Scientist: The target is a DUF2007 domain-containing protein from Marinifilaceae: MTDGTELTCVFVGSLVDVKYYKERLDELAISSLLKDDFSSGTIVGIGGVPNSVELLVAEEDAEKARACIDELQKG

The starting design is a 75-residue minibinder: SLSEAEVERTIRRYRAGFEQFAADLRRHFPDRRDQIDLAVDVGIDIAEIMIRAGVPPSRRGVLRYIELVYDALAN

The predicted pose of the binder on its target:
């Protein structure tokens, strides 16, 4: 048996934007994970790859999470 | 050890990265511009000190600092 929830990415962007959307999803009781795929500690990624932070949710929540994010981007 | 030219290039890259985060923060917290600018200036100054000492801040360290700034602005 597996007890792992399959995660999917619903937004990729700056840490600031990911934090904002994560808090909005928290208000909807949608659990989310902030993931920084740039694992190196080098300075190259700071100035050149500011939009590589991922926001992940459970697959079952993905449609609702994406709808929430899409609405926030409209306004 | 880094040459003076390499130190200056490194400082410029970190400053550019912090300024991108500042722009992002101002977008989400338009009423907190003075706090954002101060926190970003402090981050840049600390980064410069570390770079000149030969131990540039890691990507993780920078992202953690920006996350702490975000959390302070949100509350």
């Amino acid at each position: 048996m597996t007890d792992g929830t399959e995660l999917t990415c619903v937004f990729v962007g700056s840490l600031v934007d990911v934090k904002y959307y994560k808090e909005r999803l928290d208000e909807l009781a949608i659990s989310s994970l902030l993931k920084d795929d740039f694992s190196s500690g080098t300075i190259v990624g700071i100035g050149g790859v500011p939009n590589s932070v991922e926001l992940l949710v459970a697959e079952e929540d993905a449609e609702k999470a994406r709808a929430c994010i899409d609405e926030l981007q409209k306004g | 050890s880094l040459s003076e030219a390499e130190v200056e290039r490194t400082i410029r890259r970190y400053r550019a990265g912090f300024e991108q985060f500042a722009a992002d923060l101002r977008r989400h917290f338009p009423d907190r511009r003075d706090q954002i600018d101060l926190a970003v200036d402090v981050g840049i100054d600390i980064a410069e000190i570390m770079i000149r000492a030969g131990v540039p801040p890691s990507r993780r360290g920078v992202l953690r600092y920006i996350e702490l700034v975000y959390d302070a602005l949100a509350n």

Where do they meet?

Colleague: Binder helices 1 and 3 lie against a target helix bearing hydrophobic L15 and V16 alongside D17, K19, Y20 and E23. They also reach target D36, F38 and a glycine-rich loop containing I43 and I46. Every structure and binding outcome here is computed, with nothing measured.

Scientist: Call the best binder so far the parent. What does the edit P57->F do?

Colleague: This loop proline has no stable target contact. The mutant scores below the parent and cannot be placed reliably. Proline's rigidity may help shape the approach to helix 3.

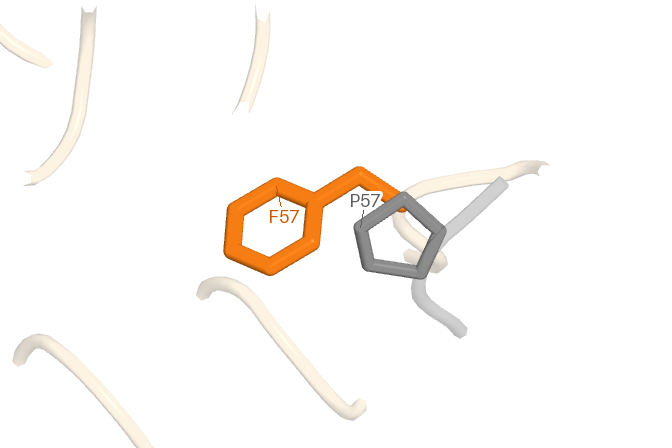
P57->F, with no target residue near enough to draw; close-ups show old side chains gray, new ones orange and target residues blue. Throughout, dashed lines are the polar contacts of just the one model drawn; the text follows the consensus of the predictions, so the two can differ.

Scientist: How about L25->R + V62->A + L63->F + E67->K?

Colleague: The first three rest on target V16, I46 and L15 respectively, while E67 forms a salt bridge with target K19. Predicted binding is greatly reduced, leaving no dependable pose. Disturbed hydrophobic packing and charge reversal could both contribute.

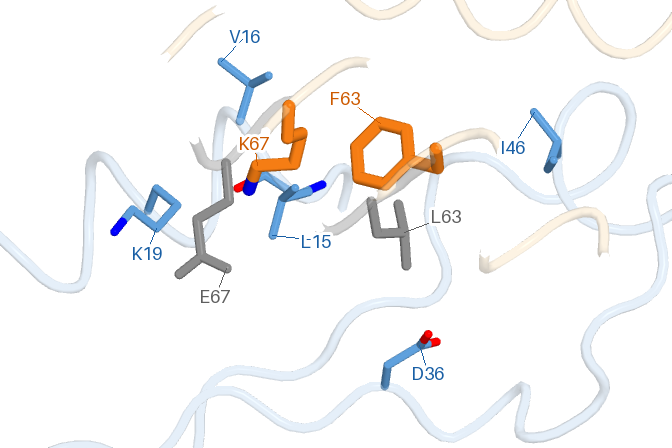
E67->K and L63->F laid onto the parent's pose, with target L15, V16, K19, D36 and I46.

Scientist: And I66->F?

Colleague: I66, in helix 3, sits against target L15. The edit is predicted to be harmful. Phenylalanine only grazes L15, although binder Y70 gains contact with target Y20. The rigid ring probably fits this space less well.

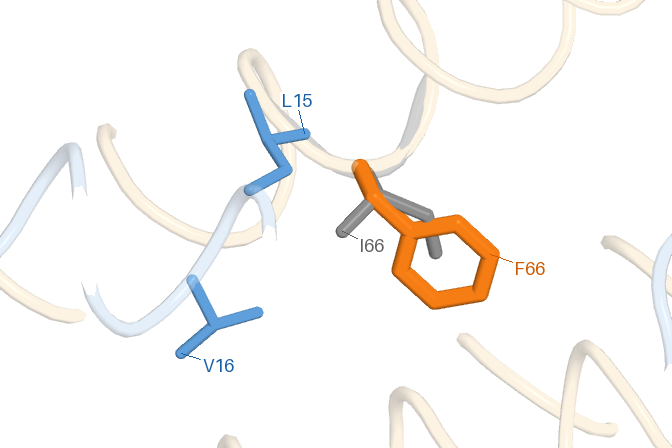
I66->F beside target L15 and V16.

Scientist: What happens with L2->V + G17->N + E67->R + Y70->F?

Colleague: Binder L2 has no regular partner, G17 brushes target I46 and G47, and E67 pairs with target K19. Y70 covers target V16, K19 and E23, hydrogen-bonding to E23. The modelled interface deteriorates sharply, and placement becomes uncertain. Losing the acid and the tyrosine hydroxyl may both matter, but their effects are not separated here.

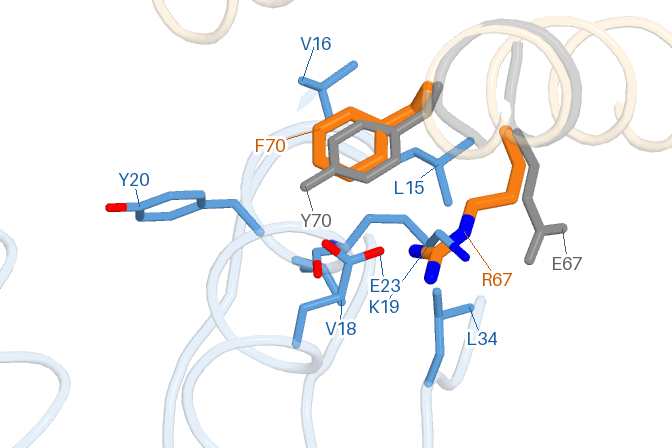
Y70->F and E67->R overlaid on the parent's pose, with target L15, V16, V18, K19, Y20, E23 and L34.

Scientist: What about P56->L?

Colleague: This loop residue makes no lasting contact with the target. The edit is expected to reduce affinity. No trustworthy pose emerges, so a change in loop shape is only a guess.

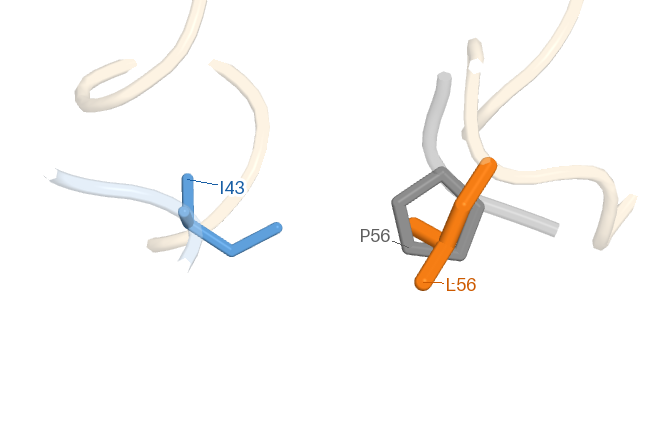
P56->L near target I43.

Scientist: And E67->R alone?

Colleague: The glutamate lies against target K19 and pairs with its charge. The mutant scores far below the parent, with no settled pose. Arginine probably turns attraction into repulsion, which could also account for the earlier mutants with a positive residue here.

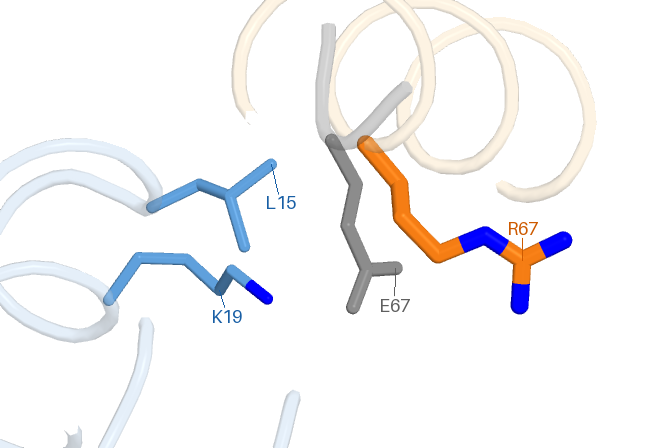
E67->R laid onto the parent's pose, with target L15 and K19.

Scientist: What does I66->Y do?

Colleague: It replaces the isoleucine touching target L15, and predicted binding is reduced. Tyrosine reaches target L15 and V49, but the binder shifts. It gains contacts with target G47, V16 and P50, while binder V62 and L63 lose theirs with target I46 and L15. Again, a ring seems awkward here.

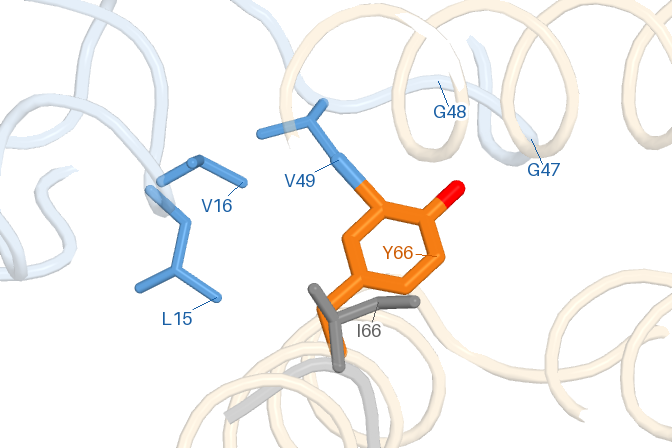
I66->Y with target L15, V16, G47, G48 and V49.

Scientist: Consider F21->Y + L25->Y + S58->D + D71->P.

Colleague: F21 skims target L15 and V16, L25 touches that same valine, S58 has no consistent partner, and D71 forms a salt bridge with target K19. The combination is predicted to be very harmful, and its docking is unresolved. Proline removes a charge and may distort helix 3, while the tyrosines may crowd the hydrophobic patch.

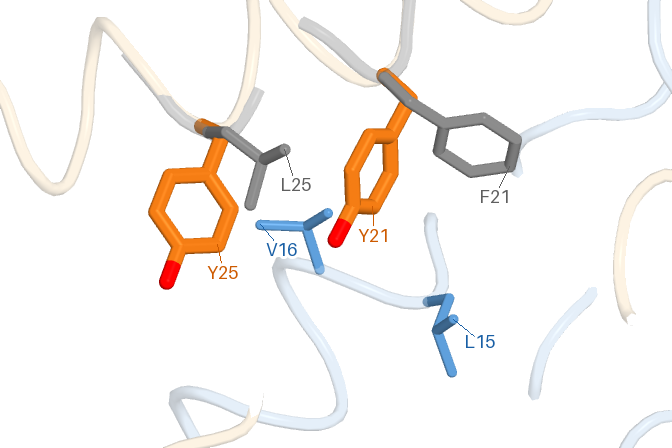
F21->Y and L25->Y overlaid on the parent's pose, with target L15 and V16.

Scientist: And Y14->H + F21->G + S58->Q + I66->V?

Colleague: Y14 rests on target I46, F21 lightly touches target L15 and V16, and I66 meets that leucine too. S58 lacks a stable contact. The mutant scores below the parent and has no reliable placement. Three side chains shrink, plausibly leaving gaps, and glycine may loosen helix 1.

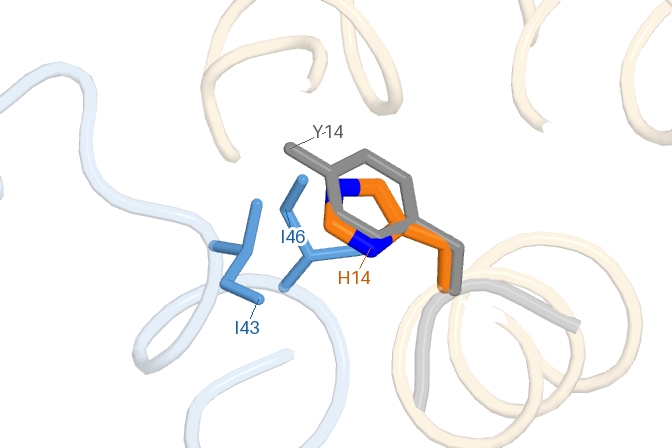
Y14->H laid onto the parent's pose, with target I43 and I46.

Scientist: How does D24->F + L63->K fare?

Colleague: D24 hydrogen-bonds to target S14 and touches V16, while binder L63 covers target L15. Predicted binding is much reduced, with no clear pose. Phenylalanine cannot supply that hydrogen bond, and lysine brings charge to a greasy surface, so either could be responsible.

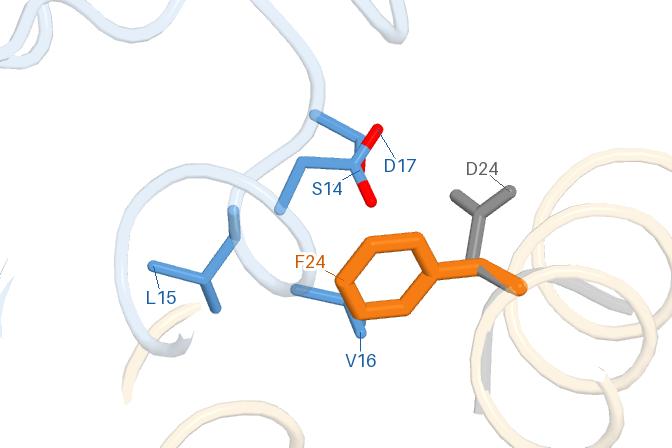
D24->F overlaid on the parent's pose, with target S14, L15, V16 and D17.

Scientist: What about H28->Y?

Colleague: This helix 1 histidine contacts target V16 and Y20 and hydrogen-bonds to D17. The modelled interface improves, and the mutant becomes the parent. Tyrosine keeps those interactions and also lies against D17. Its larger ring probably covers more of the target helix while preserving the polar link.

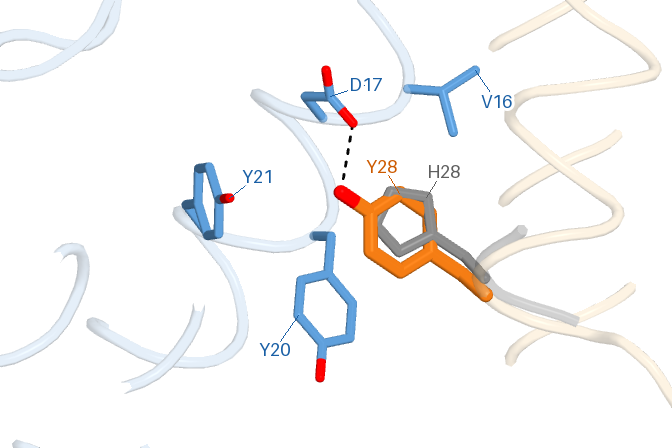
H28->Y with target V16, D17, Y20 and Y21.

Scientist: And P56->L on this parent?

Colleague: The proline still has no persistent target partner. The edit is again predicted to be harmful. Leucine finds no partner either, so contacts do not explain the result.

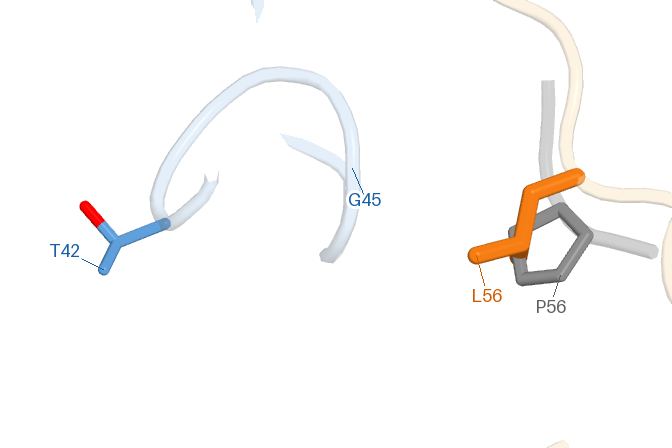
P56->L near target T42 and G45.

Scientist: What comes of R33->S + R60->E?

Colleague: Neither arginine, in helices 2 and 3 respectively, holds a contact with the target. The pair is expected to enhance affinity and is carried forward. The replacements make no stable contacts either. Elsewhere, binder F18 and F21 gain target I46, and F21 also gains V16, while binder L63 and E67 lose packing against target L15 and K19. The effect looks indirect and cannot be assigned to either edit.

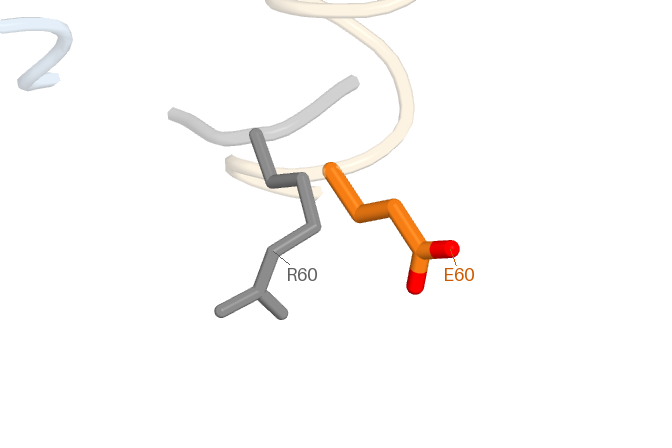
R60->E with the old binder laid onto the new pose and no target residue near enough to draw.

Scientist: How about R13->E + Y14->N + Y28->R + Y65->F?

Colleague: In this parent, R13 has no regular partner. Y14 touches target I46 and G47, and Y65 also meets that isoleucine. Y28 spans target V16, D17, Y20 and Y21, hydrogen-bonding to D17. The mutant scores far below the parent.

E13 grazes the target loop, N14 hydrogen-bonds to target I46's backbone, and F65 disengages. R28 touches target Y20 and forms a salt bridge with D17, but binder R27 loses its own bridge there, and Y70 loses its bond to target E23. New contacts with target V44 and G45 apparently cannot offset these losses and the reduced aromatic packing.

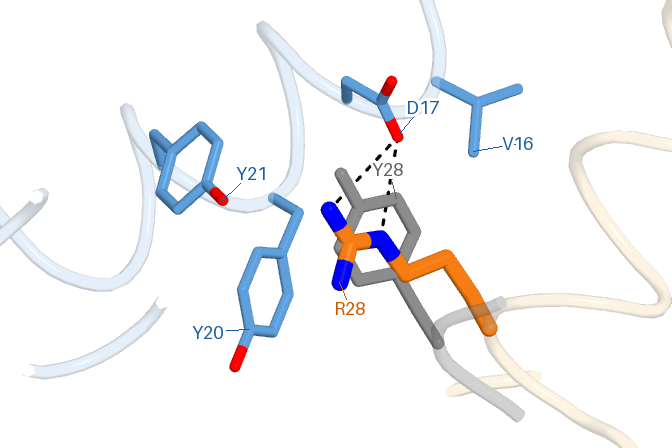
Y28->R with target V16, D17, Y20 and Y21.

Scientist: What does R59->Y do?

Colleague: R59, early in helix 3, now only brushes target D36, G48, V49 and P50. The modelled interface deteriorates greatly. Tyrosine hydrogen-bonds to target D36 and meets F38 and T42, but the pose moves, and binder F18 and I66 lose target I46. The local gain may cost too much packing elsewhere.

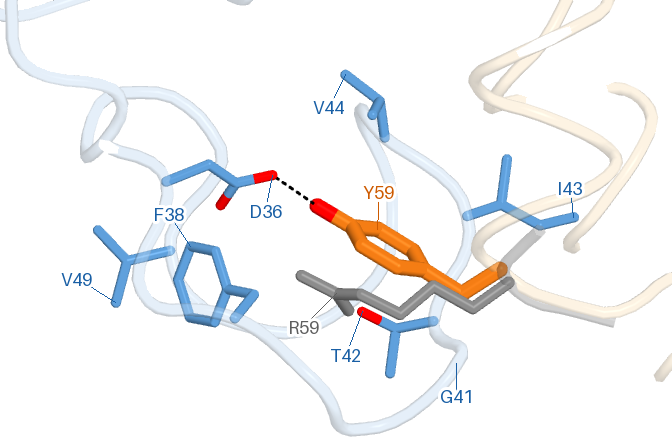
R59->Y with target D36, F38, G41, T42, I43, V44 and V49.

Scientist: And R59->Y + E60->R + L63->F + I66->Q?

Colleague: R59 has those same light contacts and E60 has no stable ones. L63 touches target V49, and I66 touches target I46 and V49. Predicted binding is improved, making this the new parent.

In a shifted pose, Y59 nestles among target D36, F38, S39, I43, V49 and P50, with a hydrogen bond to D36 and a backbone-to-backbone bond with I43. The restored R60 bonds to target S39's backbone. F63 covers target L15, D36 and V49, while Q66 only skims target L15 and V49. Binder R13 and Y14 gain bonds to target G45's backbone, although binder F18 and F21 release target I46, and D24 loses its bond to target S14.

Since Y59 alone scores so poorly, its companions probably allow a pose that suits it. Their individual shares are unknown.

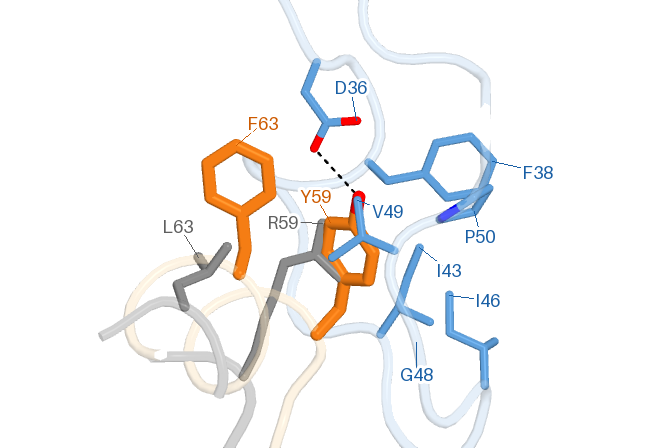
R59->Y and L63->F with target D36, F38, I43, I46, G48, V49 and P50.

Scientist: What about Y59->F?

Colleague: The tyrosine sits between target F38 and the loop, bonding to target D36. Removing its hydroxyl is expected to reduce affinity. Phenylalanine keeps the backbone bond and much of the packing, but loses the D36 hydrogen bond and packing against target S39 and I43. That suggests the hydroxyl helps anchor the ring.

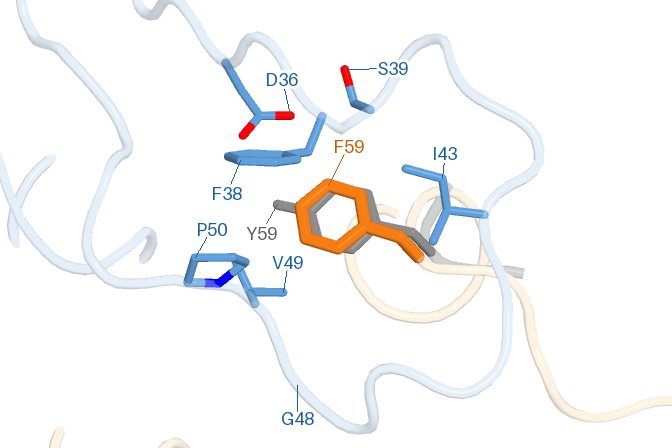
Y59->F with target D36, F38, S39, I43, G48, V49 and P50.

Scientist: And F63->Y?

Colleague: F63 lies across target L15, D36 and V49. Adding a hydroxyl is predicted to be harmful. Tyrosine retains those contacts and binder R60 gains target F38, but binder Y59 loses both its bond and its packing with target D36, and P56 leaves target V44. The added hydroxyl may disturb the arrangement around the aspartate.

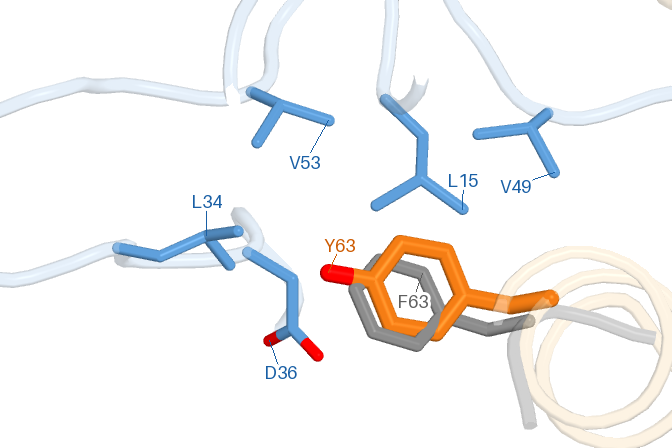
F63->Y with target L15, L34, D36, V49 and V53.

Scientist: What happens with L25->V + Y59->I?

Colleague: L25 touches target V16, and Y59 has its network around target D36, F38 and the loop. The mutant scores below the parent. Valine still reaches V16, but isoleucine keeps only target F38 and P50, and binder P56 loses target V44. Position 59 seems the likelier cause, though the edits are not separated.

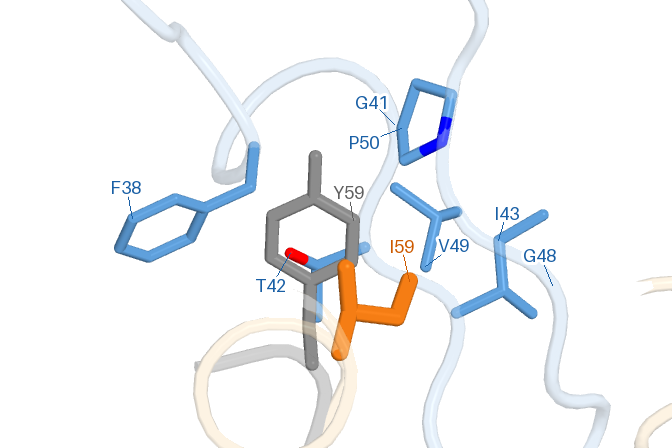
Y59->I with target F38, G41, T42, I43, G48, V49 and P50.

Scientist: Which design comes out best overall?

Colleague: The one carrying H28->Y + R33->S + R59->Y + L63->F + I66->Q, with position 60 back at its original arginine: SLSEAEVERTIRRYRAGFEQFAADLRRYFPDRSDQIDLAVDVGIDIAEIMIRAGVPPSYRGVFRYQELVYDALAN

It scores far above the starting design, and its interface is predicted with confidence.

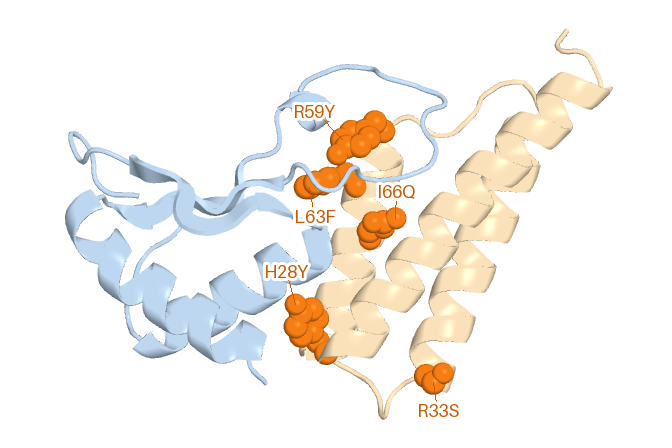
The final complex, with the target pale blue, the binder pale orange and side chains that differ from the start as orange spheres.

Scientist: So what does this target want from a binder?

Colleague: Along the target helix, the predictions favor hydrophobic cover edged with complementary charges. Binder F21 and L25 cover target V16, R27 pairs with target D17, and acidic E67 and D71 pair with target K19. Tyrosines at binder positions 28 and 70 combine packing with hydrogen bonds to target D17 and E23 respectively.

Around target D36 and the glycine-rich loop, they favor tyrosine at binder position 59, provided it comes with the R60, F63 and Q66 combination, and a ring without a hydroxyl at 63. Binder R13, Y14 and R60 supply hydrogen bonds to the target backbone.

They disfavor positive charge at binder position 67, aromatic rings at 66, and large hydrophobic replacements for the loop prolines at 56 and 57. They also favor judging neighboring edits together, since a side chain that gains contacts locally can shift the binder and lose others.